Substitutions in a minibinder against DinB

The surface that the binder covers is a patch of helices, loops and short stretches of strand on damage-inducible protein DinB from Solitalea. It presents aromatic, aliphatic and charged side chains to a minibinder of 76 residues. Every structure and outcome here is computed, with nothing measured in a laboratory.

Target sequence: MDILHHQYDLVKDSRQVVLHYCSAMTDEHFNVPVNNFGRGSIKTTLLHVCNTYLYWLSQFALNKEETFYQPDDINSVVDLTACFLKADEVVVEFLNAFKDPEEIITGYVSLYETNYDFGVLKLFTHVITHEFHHKGQVMSMGRILGYTPPDADILRF

Starting binder: QTFLSFLNDDDKRLYLDFLDYLVDHWAVINDEETMMEFLDEFAEEYGLSDEQVDIFRELISNPDFYDELQEKDNMQ

A model of the two together, with the target as the first chain:
Amino acid sequence: MDILHHQYDLVKDSRQVVLHYCSAMTDEHFNVPVNNFGRGSIKTTLLHVCNTYLYWLSQFALNKEETFYQPDDINSVVDLTACFLKADEVVVEFLNAFKDPEEIITGYVSLYETNYDFGVLKLFTHVITHEFHHKGQVMSMGRILGYTPPDADILRF
Amino acid sequence: QTFLSFLNDDDKRLYLDFLDYLVDHWAVINDEETMMEFLDEFAEEYGLSDEQVDIFRELISNPDFYDELQEKDNMQ
């Protein structure tokens, strides 16, 4: 499981570039909806990423009762940073609890009132690639609002 | 218990489609009035009957609706 912990460290390193980029924006631009991205604003898109980590890794996989972040909980990038620190704790707990990446986890999905089976590696891969999908959207939204995006790839020069 | 368990099969499918629609249009969810505007747009696009619209209006007015919407968003 050390390799997945190291892979997540690379994800976090990229995320810091995104959060720093967002920290330079005005409060108005951080909160304003940008059309055609489907998650509203930069704030709500990043919040959604945090909640997806909590949902799949904590509530589904670790069978915990979670409380999810709401837009009104977030006043600045500092508050989002705190949300991602919580997500980091969840990822570490998940990877420590499930040492075999081929293990199948059965979890309950309340919306559908049924159980689903997903592999450990599949769940982990889902949440980290989902973050990168939304990272691309955030960088596009920032450019539309007039902020030149930095290089936020895993490999940076 | 979710709202899904109280709907007939056709309305279950439309309800899940409505949740997907809201997630895809999650620009700002500020209040019930905004949700009602999205319901009107969805109903026109998907051809909901007046009875189906009335059912979904009652669902939106229930606080539990927002918990189900949040779960749908968290899954995607």

Each trial alters the best design so far, called the reference, and is compared with it. Substitutions always belong to the binder and arrive in groups, so explanations are inferences.

Problem 1. Is predicted binding better or worse with Thr2Asn+Met75Tyr+Gln76Ser?

Solution. Worse. Met75, in the binder's fourth helix, nestles against target Tyr55, Trp56, Val109 and Tyr112. Tyrosine adds a hydrogen bond to Tyr112 but loses Val109, perhaps fitting less well than a flexible chain. Binder Ser76 loses the backbone bond to target His130, while Asn2 trades bonds to target Glu113 for bonds to the nearby target backbone.

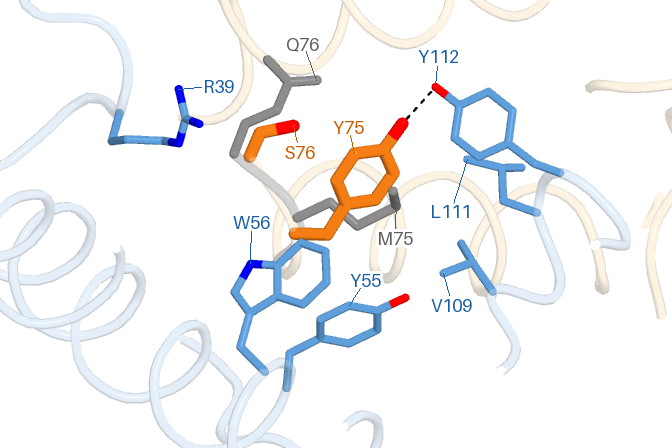
Met75Tyr+Gln76Ser near target Arg39, Tyr55, Trp56 and Tyr112, with old side chains gray, new ones orange and target residues blue. Here and below, any dashes link polar atoms that lie close in one sampled model; a bond that most other predictions lack is treated as absent in the text.

Problem 2. Does Glu71Phe+Met75Ile strengthen or weaken the modelled complex?

Solution. It weakens it. Glu71, also in the fourth helix, hydrogen bonds to target Tyr55 and the backbone of Ser110 and Leu111, which phenylalanine's ring cannot do. Branched Ile75 gains target Leu111 but loses Val109 and Tyr112.

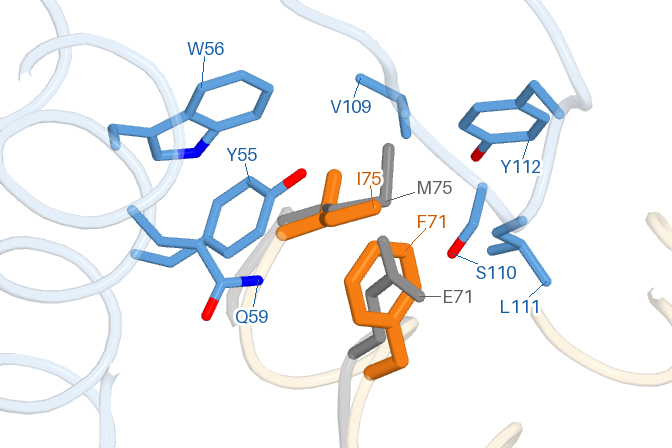
Glu71Phe+Met75Ile beside target Tyr55, Trp56, Val109 and Leu111.

Problem 3. Is Leu4Tyr+Asn74Arg expected to make the binder less effective?

Solution. No, more effective, and this variant becomes the reference. Tyr4, in the opening loop, rests on target Tyr112 as leucine did. Arg74 keeps asparagine's backbone bond to target Thr52 and its packing against Tyr55 and Phe68. Larger side chains may cover these rings better, but the contacts do not explain the gain.

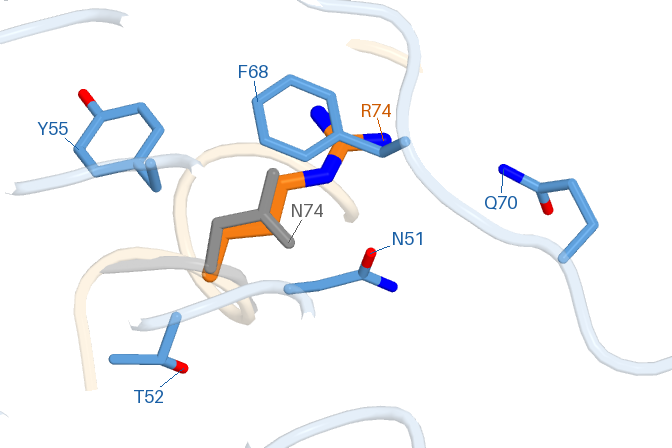
Asn74Arg beside target Thr52, Tyr55 and Phe68.

Problem 4. What is the verdict on Glu71Tyr+Asp73Gln?

Solution. Very unfavourable, with much weaker predicted binding. In the reference, binder Asp73 forms a salt bridge with target Arg39 and a hydrogen bond with His48. Removing both its charge and Glu71's plausibly loosens two anchors at once. The variant cannot be placed reliably, so its contacts are unknown.

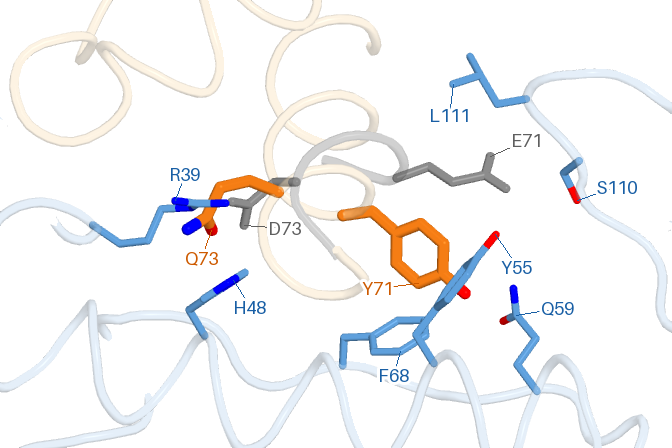
Glu71Tyr+Asp73Gln, laid onto the reference's pose, near target Arg39, His48, Tyr55 and Ser110.

Problem 5. Would the Gln70Leu+Arg74Tyr variant be predicted to lose grip?

Solution. No, its grip stays about the same, and the reference is kept. Leucine gives up the hydrogen bond from binder position 70 to the target's own Gln70. Binder Tyr74 bonds to that glutamine instead and adds packing on target Asn51, so loss and gain may cancel.

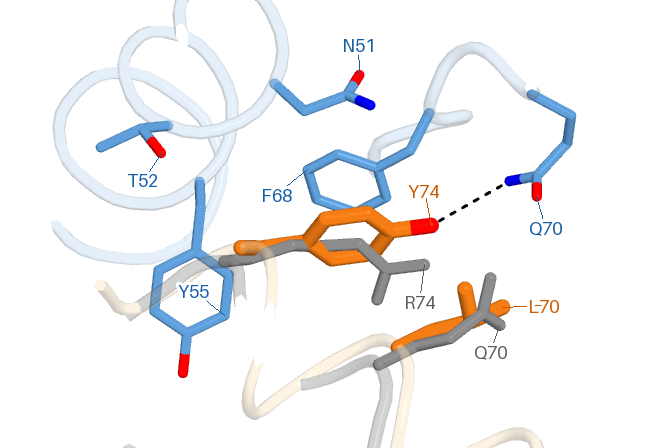
Gln70Leu+Arg74Tyr beside target Asn51, Tyr55, Phe68 and Gln70.

Problem 6. How does Tyr66Phe+Glu68Ser+Glu71Leu compare with the reference in predicted affinity?

Solution. It falls far short. Binder Leu71 still touches target Tyr55 and Leu111 but loses glutamate's hydrogen bonds, a likely cost. Short Ser68 scarcely reaches Leu111, where glutamate packed, and position 66 is peripheral either way. Binder Thr2 also loses its bonds to the target.

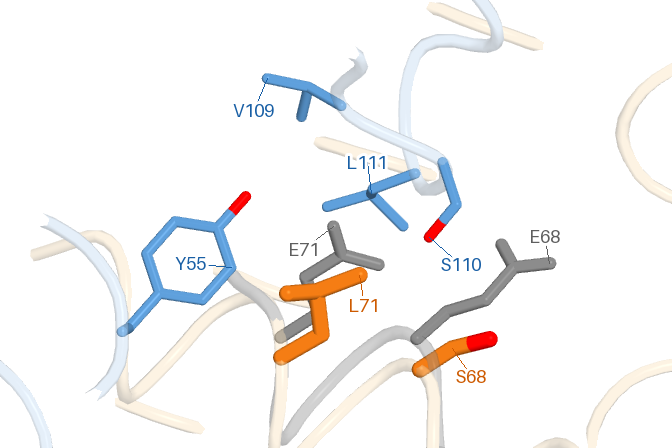
Glu68Ser+Glu71Leu beside target Tyr55, Ser110 and Leu111.

Problem 7. Does Asp24Gly+Arg74Tyr+Gln76Thr make computed binding better or worse?

Solution. Better, and all three are carried forward. Binder Tyr74 again adds target Asn51 and Gln70, this time with the binder's Gln70 retained. Terminal Thr76 bonds to target Arg39 through its side chain rather than its backbone. Gly24, in the first helix, only grazes the target, but its flexibility may help the following loop settle: binder Ala27 gains a backbone bond with target Arg39, and Trp26 reaches target Thr44.

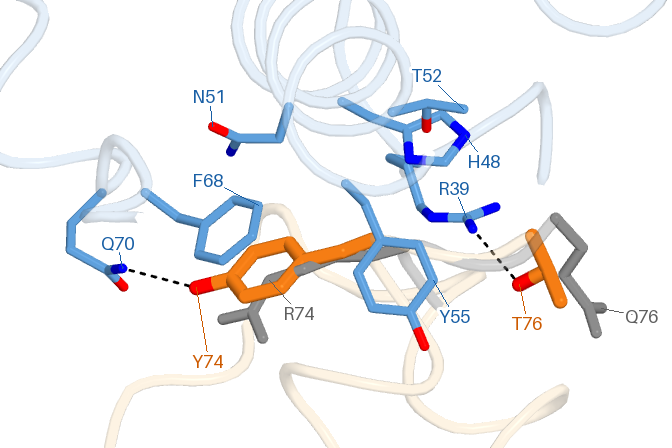
Arg74Tyr+Gln76Thr near target Arg39, Asn51, Tyr55 and Gln70.

Problem 8. Is Gln1Tyr+Asp73Ser predicted to strengthen or weaken the complex?

Solution. It weakens it greatly. Binder Ser73 keeps the backbone bonds to target Arg39 and His48 but loses the salt bridge and the side-chain bond to His48, suggesting that the carboxylate matters. Tyr1 also lets go of target Glu113, and binder Thr2 loses contacts.

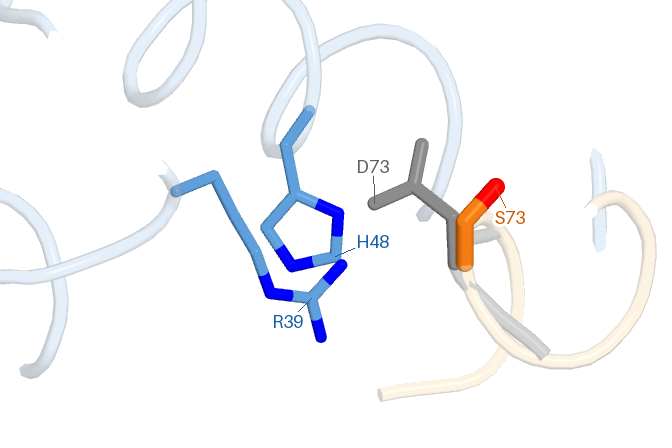
Asp73Ser beside target Arg39 and His48.

Problem 9. Does Glu71Tyr+Met75Leu render the binder less effective in the model?

Solution. Yes, less effective. Binder Tyr71 bonds to target Tyr55 and Ser110 but misses the backbone of Leu111, and Leu75 no longer packs on Leu111. A single hydroxyl may be an incomplete substitute for a carboxylate, and leucine may lack methionine's reach.

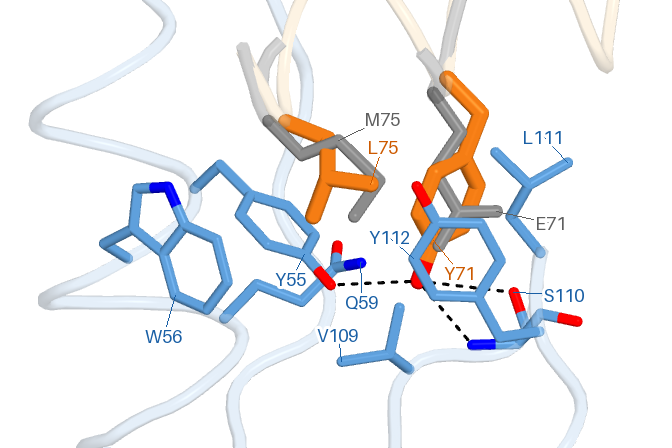
Glu71Tyr+Met75Leu beside target Tyr55, Trp56, Ser110 and Leu111.

Problem 10. What is the verdict on Leu16Pro+Tyr74Trp?

Solution. Unfavourable, with weaker predicted binding. Binder Trp74 packs much as tyrosine does but loses the hydrogen bond to target Gln70. Pro16 still touches target Tyr112, though proline could strain the binder's first helix.

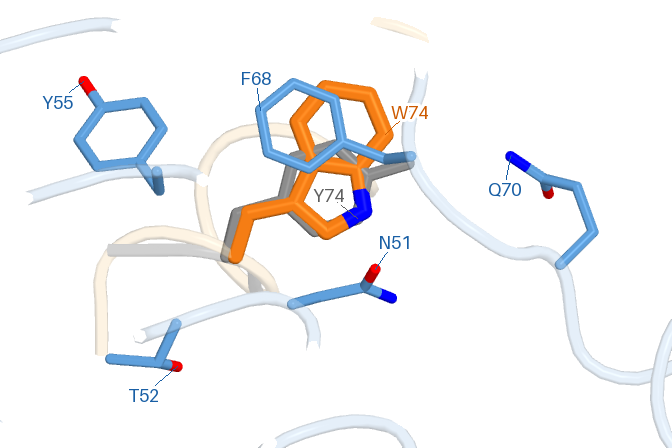
Tyr74Trp beside target Asn51, Tyr55, Phe68 and Gln70.

Problem 11. If Leu16Val+Lys72Tyr were made, would the binder be expected to lose grip?

Solution. No, its grip would tighten, and this becomes the reference. Binder Tyr72 lies against target Leu111 as lysine did, and a ring may cover that hydrophobic side chain better. Binder Glu71 gains a bond to target Ser110. Shorter Val16 leaves target Tyr112, suggesting that this contact is dispensable.

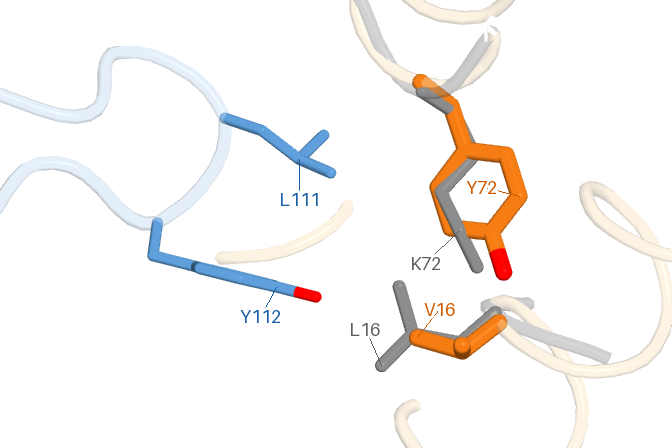
Leu16Val+Lys72Tyr near target Leu111 and Tyr112.

Problem 12. How does the predicted affinity of Glu68Pro+Glu71Asp+Asp73Glu compare with the reference's?

Solution. It falls short. Both acids keep their charge, so length may matter too. The shorter Asp71 retains only a bond to target Ser110. The longer Glu73 keeps the salt bridge to target Arg39 but loses the side-chain bond to His48. Pro68 largely leaves target Leu111 and may disturb the fourth helix.

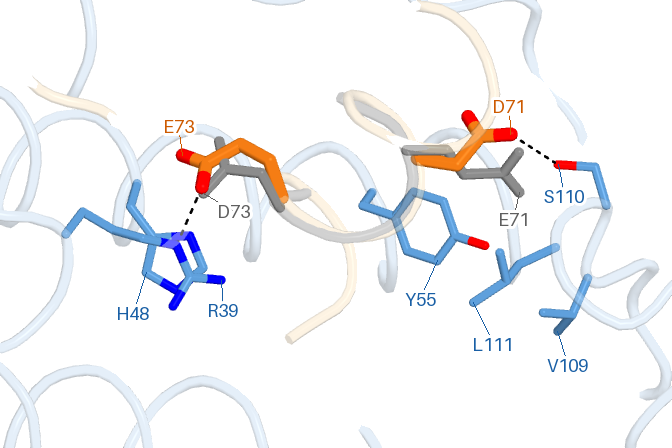
Glu71Asp+Asp73Glu near target Arg39, His48, Ser110 and Leu111.

Problem 13. Is modelled binding better or worse with Val23Thr+Glu68Leu+Asp73Arg?

Solution. Far worse, and the binder shifts position. Arg73 puts a positive charge beside target Arg39, replacing the salt bridge with probable repulsion, and keeps only its backbone bonds. Binder Thr23 still packs on target Arg39, and Leu68 adds target Ser110 to its contact with Leu111.

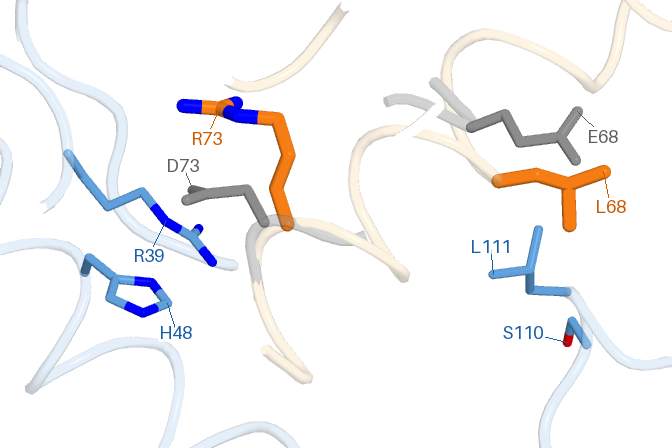
Glu68Leu+Asp73Arg near target Arg39, His48, Ser110 and Leu111.

Problem 14. Does Tyr4Phe+Glu68Lys strengthen or weaken the predicted complex?

Solution. It weakens it. Binder Phe4 still rests on target Tyr112, and Lys68 keeps target Leu111 while adding a bond to Ser110. These contacts do not explain the decline, although binder Thr2 does lose its hold on Leu111.

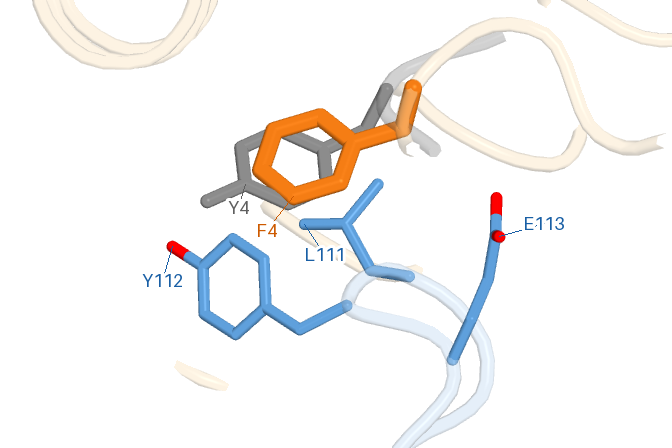
Tyr4Phe beside target Leu111, Tyr112 and Glu113.

Problem 15. Is Thr2Leu+Ala27Gly predicted to leave the binder less effective?

Solution. Yes, much less effective. Binder Thr2 hydrogen bonds to target Glu113 and the backbone of Leu111, whereas leucine only packs against Ser110 and Glu113. Gly27 loses alanine's packing on target Gly40 and Ser41, and binder positions 26 and 27 both lose backbone bonds to target Arg39. Glycine may leave this loop too mobile.

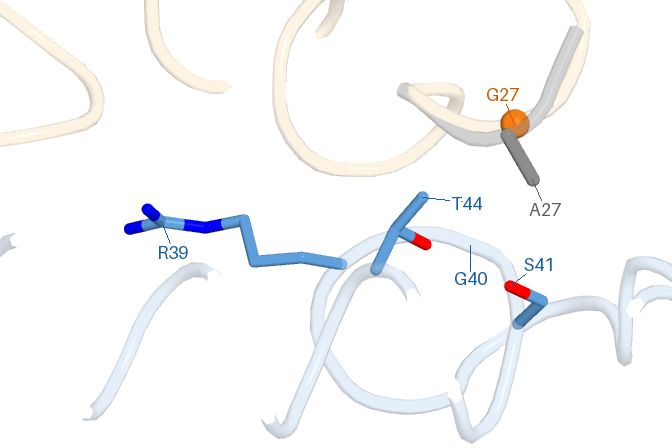
Ala27Gly beside target Arg39, Gly40 and Ser41.

Problem 16. What is the verdict on Gln1Glu+Thr2Gly+Thr76Phe?

Solution. Unfavourable, as predicted binding weakens. Binder Gly2 keeps only a backbone bond to target Glu113, and Phe76 loses the side-chain bond to target Arg39, so both threonine hydroxyls may be useful. Position 1 hardly meets the target before or after.

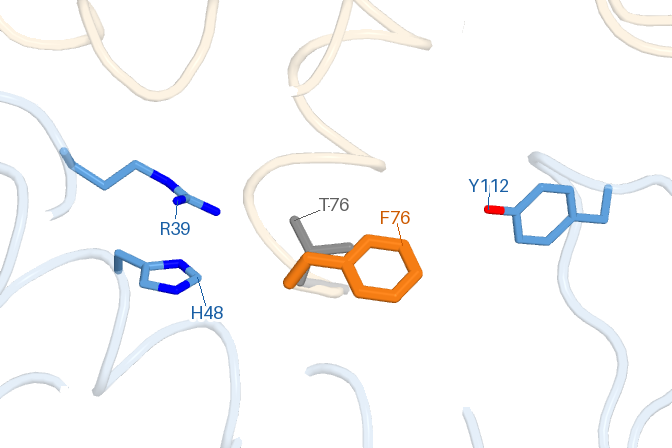
Thr76Phe near target Arg39 and His48.

The best design is the one from trial 11, predicted to bind far better than the start and with a confidently modelled interface. It carries Leu4Tyr+Leu16Val+Asp24Gly+Lys72Tyr+Asn74Tyr+Gln76Thr.

Final binder: QTFYSFLNDDDKRLYVDFLDYLVGHWAVINDEETMMEFLDEFAEEYGLSDEQVDIFRELISNPDFYDELQEYDYMT

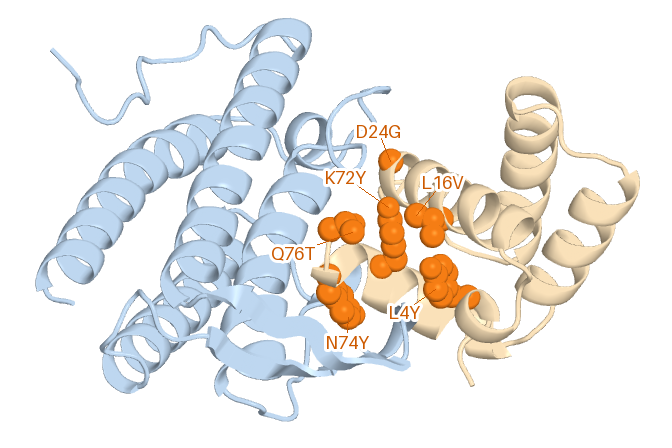
The final complex, with the target pale blue, the binder pale orange and side chains that differ from the start as orange spheres.

The predictions favor an interface carried by the binder's fourth helix, though no trial isolates a single substitution. They prefer glutamate at 71, bonding to target Tyr55, Ser110 and Leu111, and aspartate at 73, facing target Arg39 and His48. Flexible methionine at 75 suits the hydrophobic cluster around target Trp56. The best design also has tyrosines at 4, 72 and 74, lying against target Tyr112, Leu111 and Phe68 respectively.

At the edges, the predictions favor small polar threonines at binder positions 2 and 76, and alanine at 27, where the backbone pairs with target Arg39. They argue against removing or resizing the acids at 71 and 73, putting a positive charge at 73, replacing Met75 with a branched or aromatic residue, and introducing proline into the contacting helices.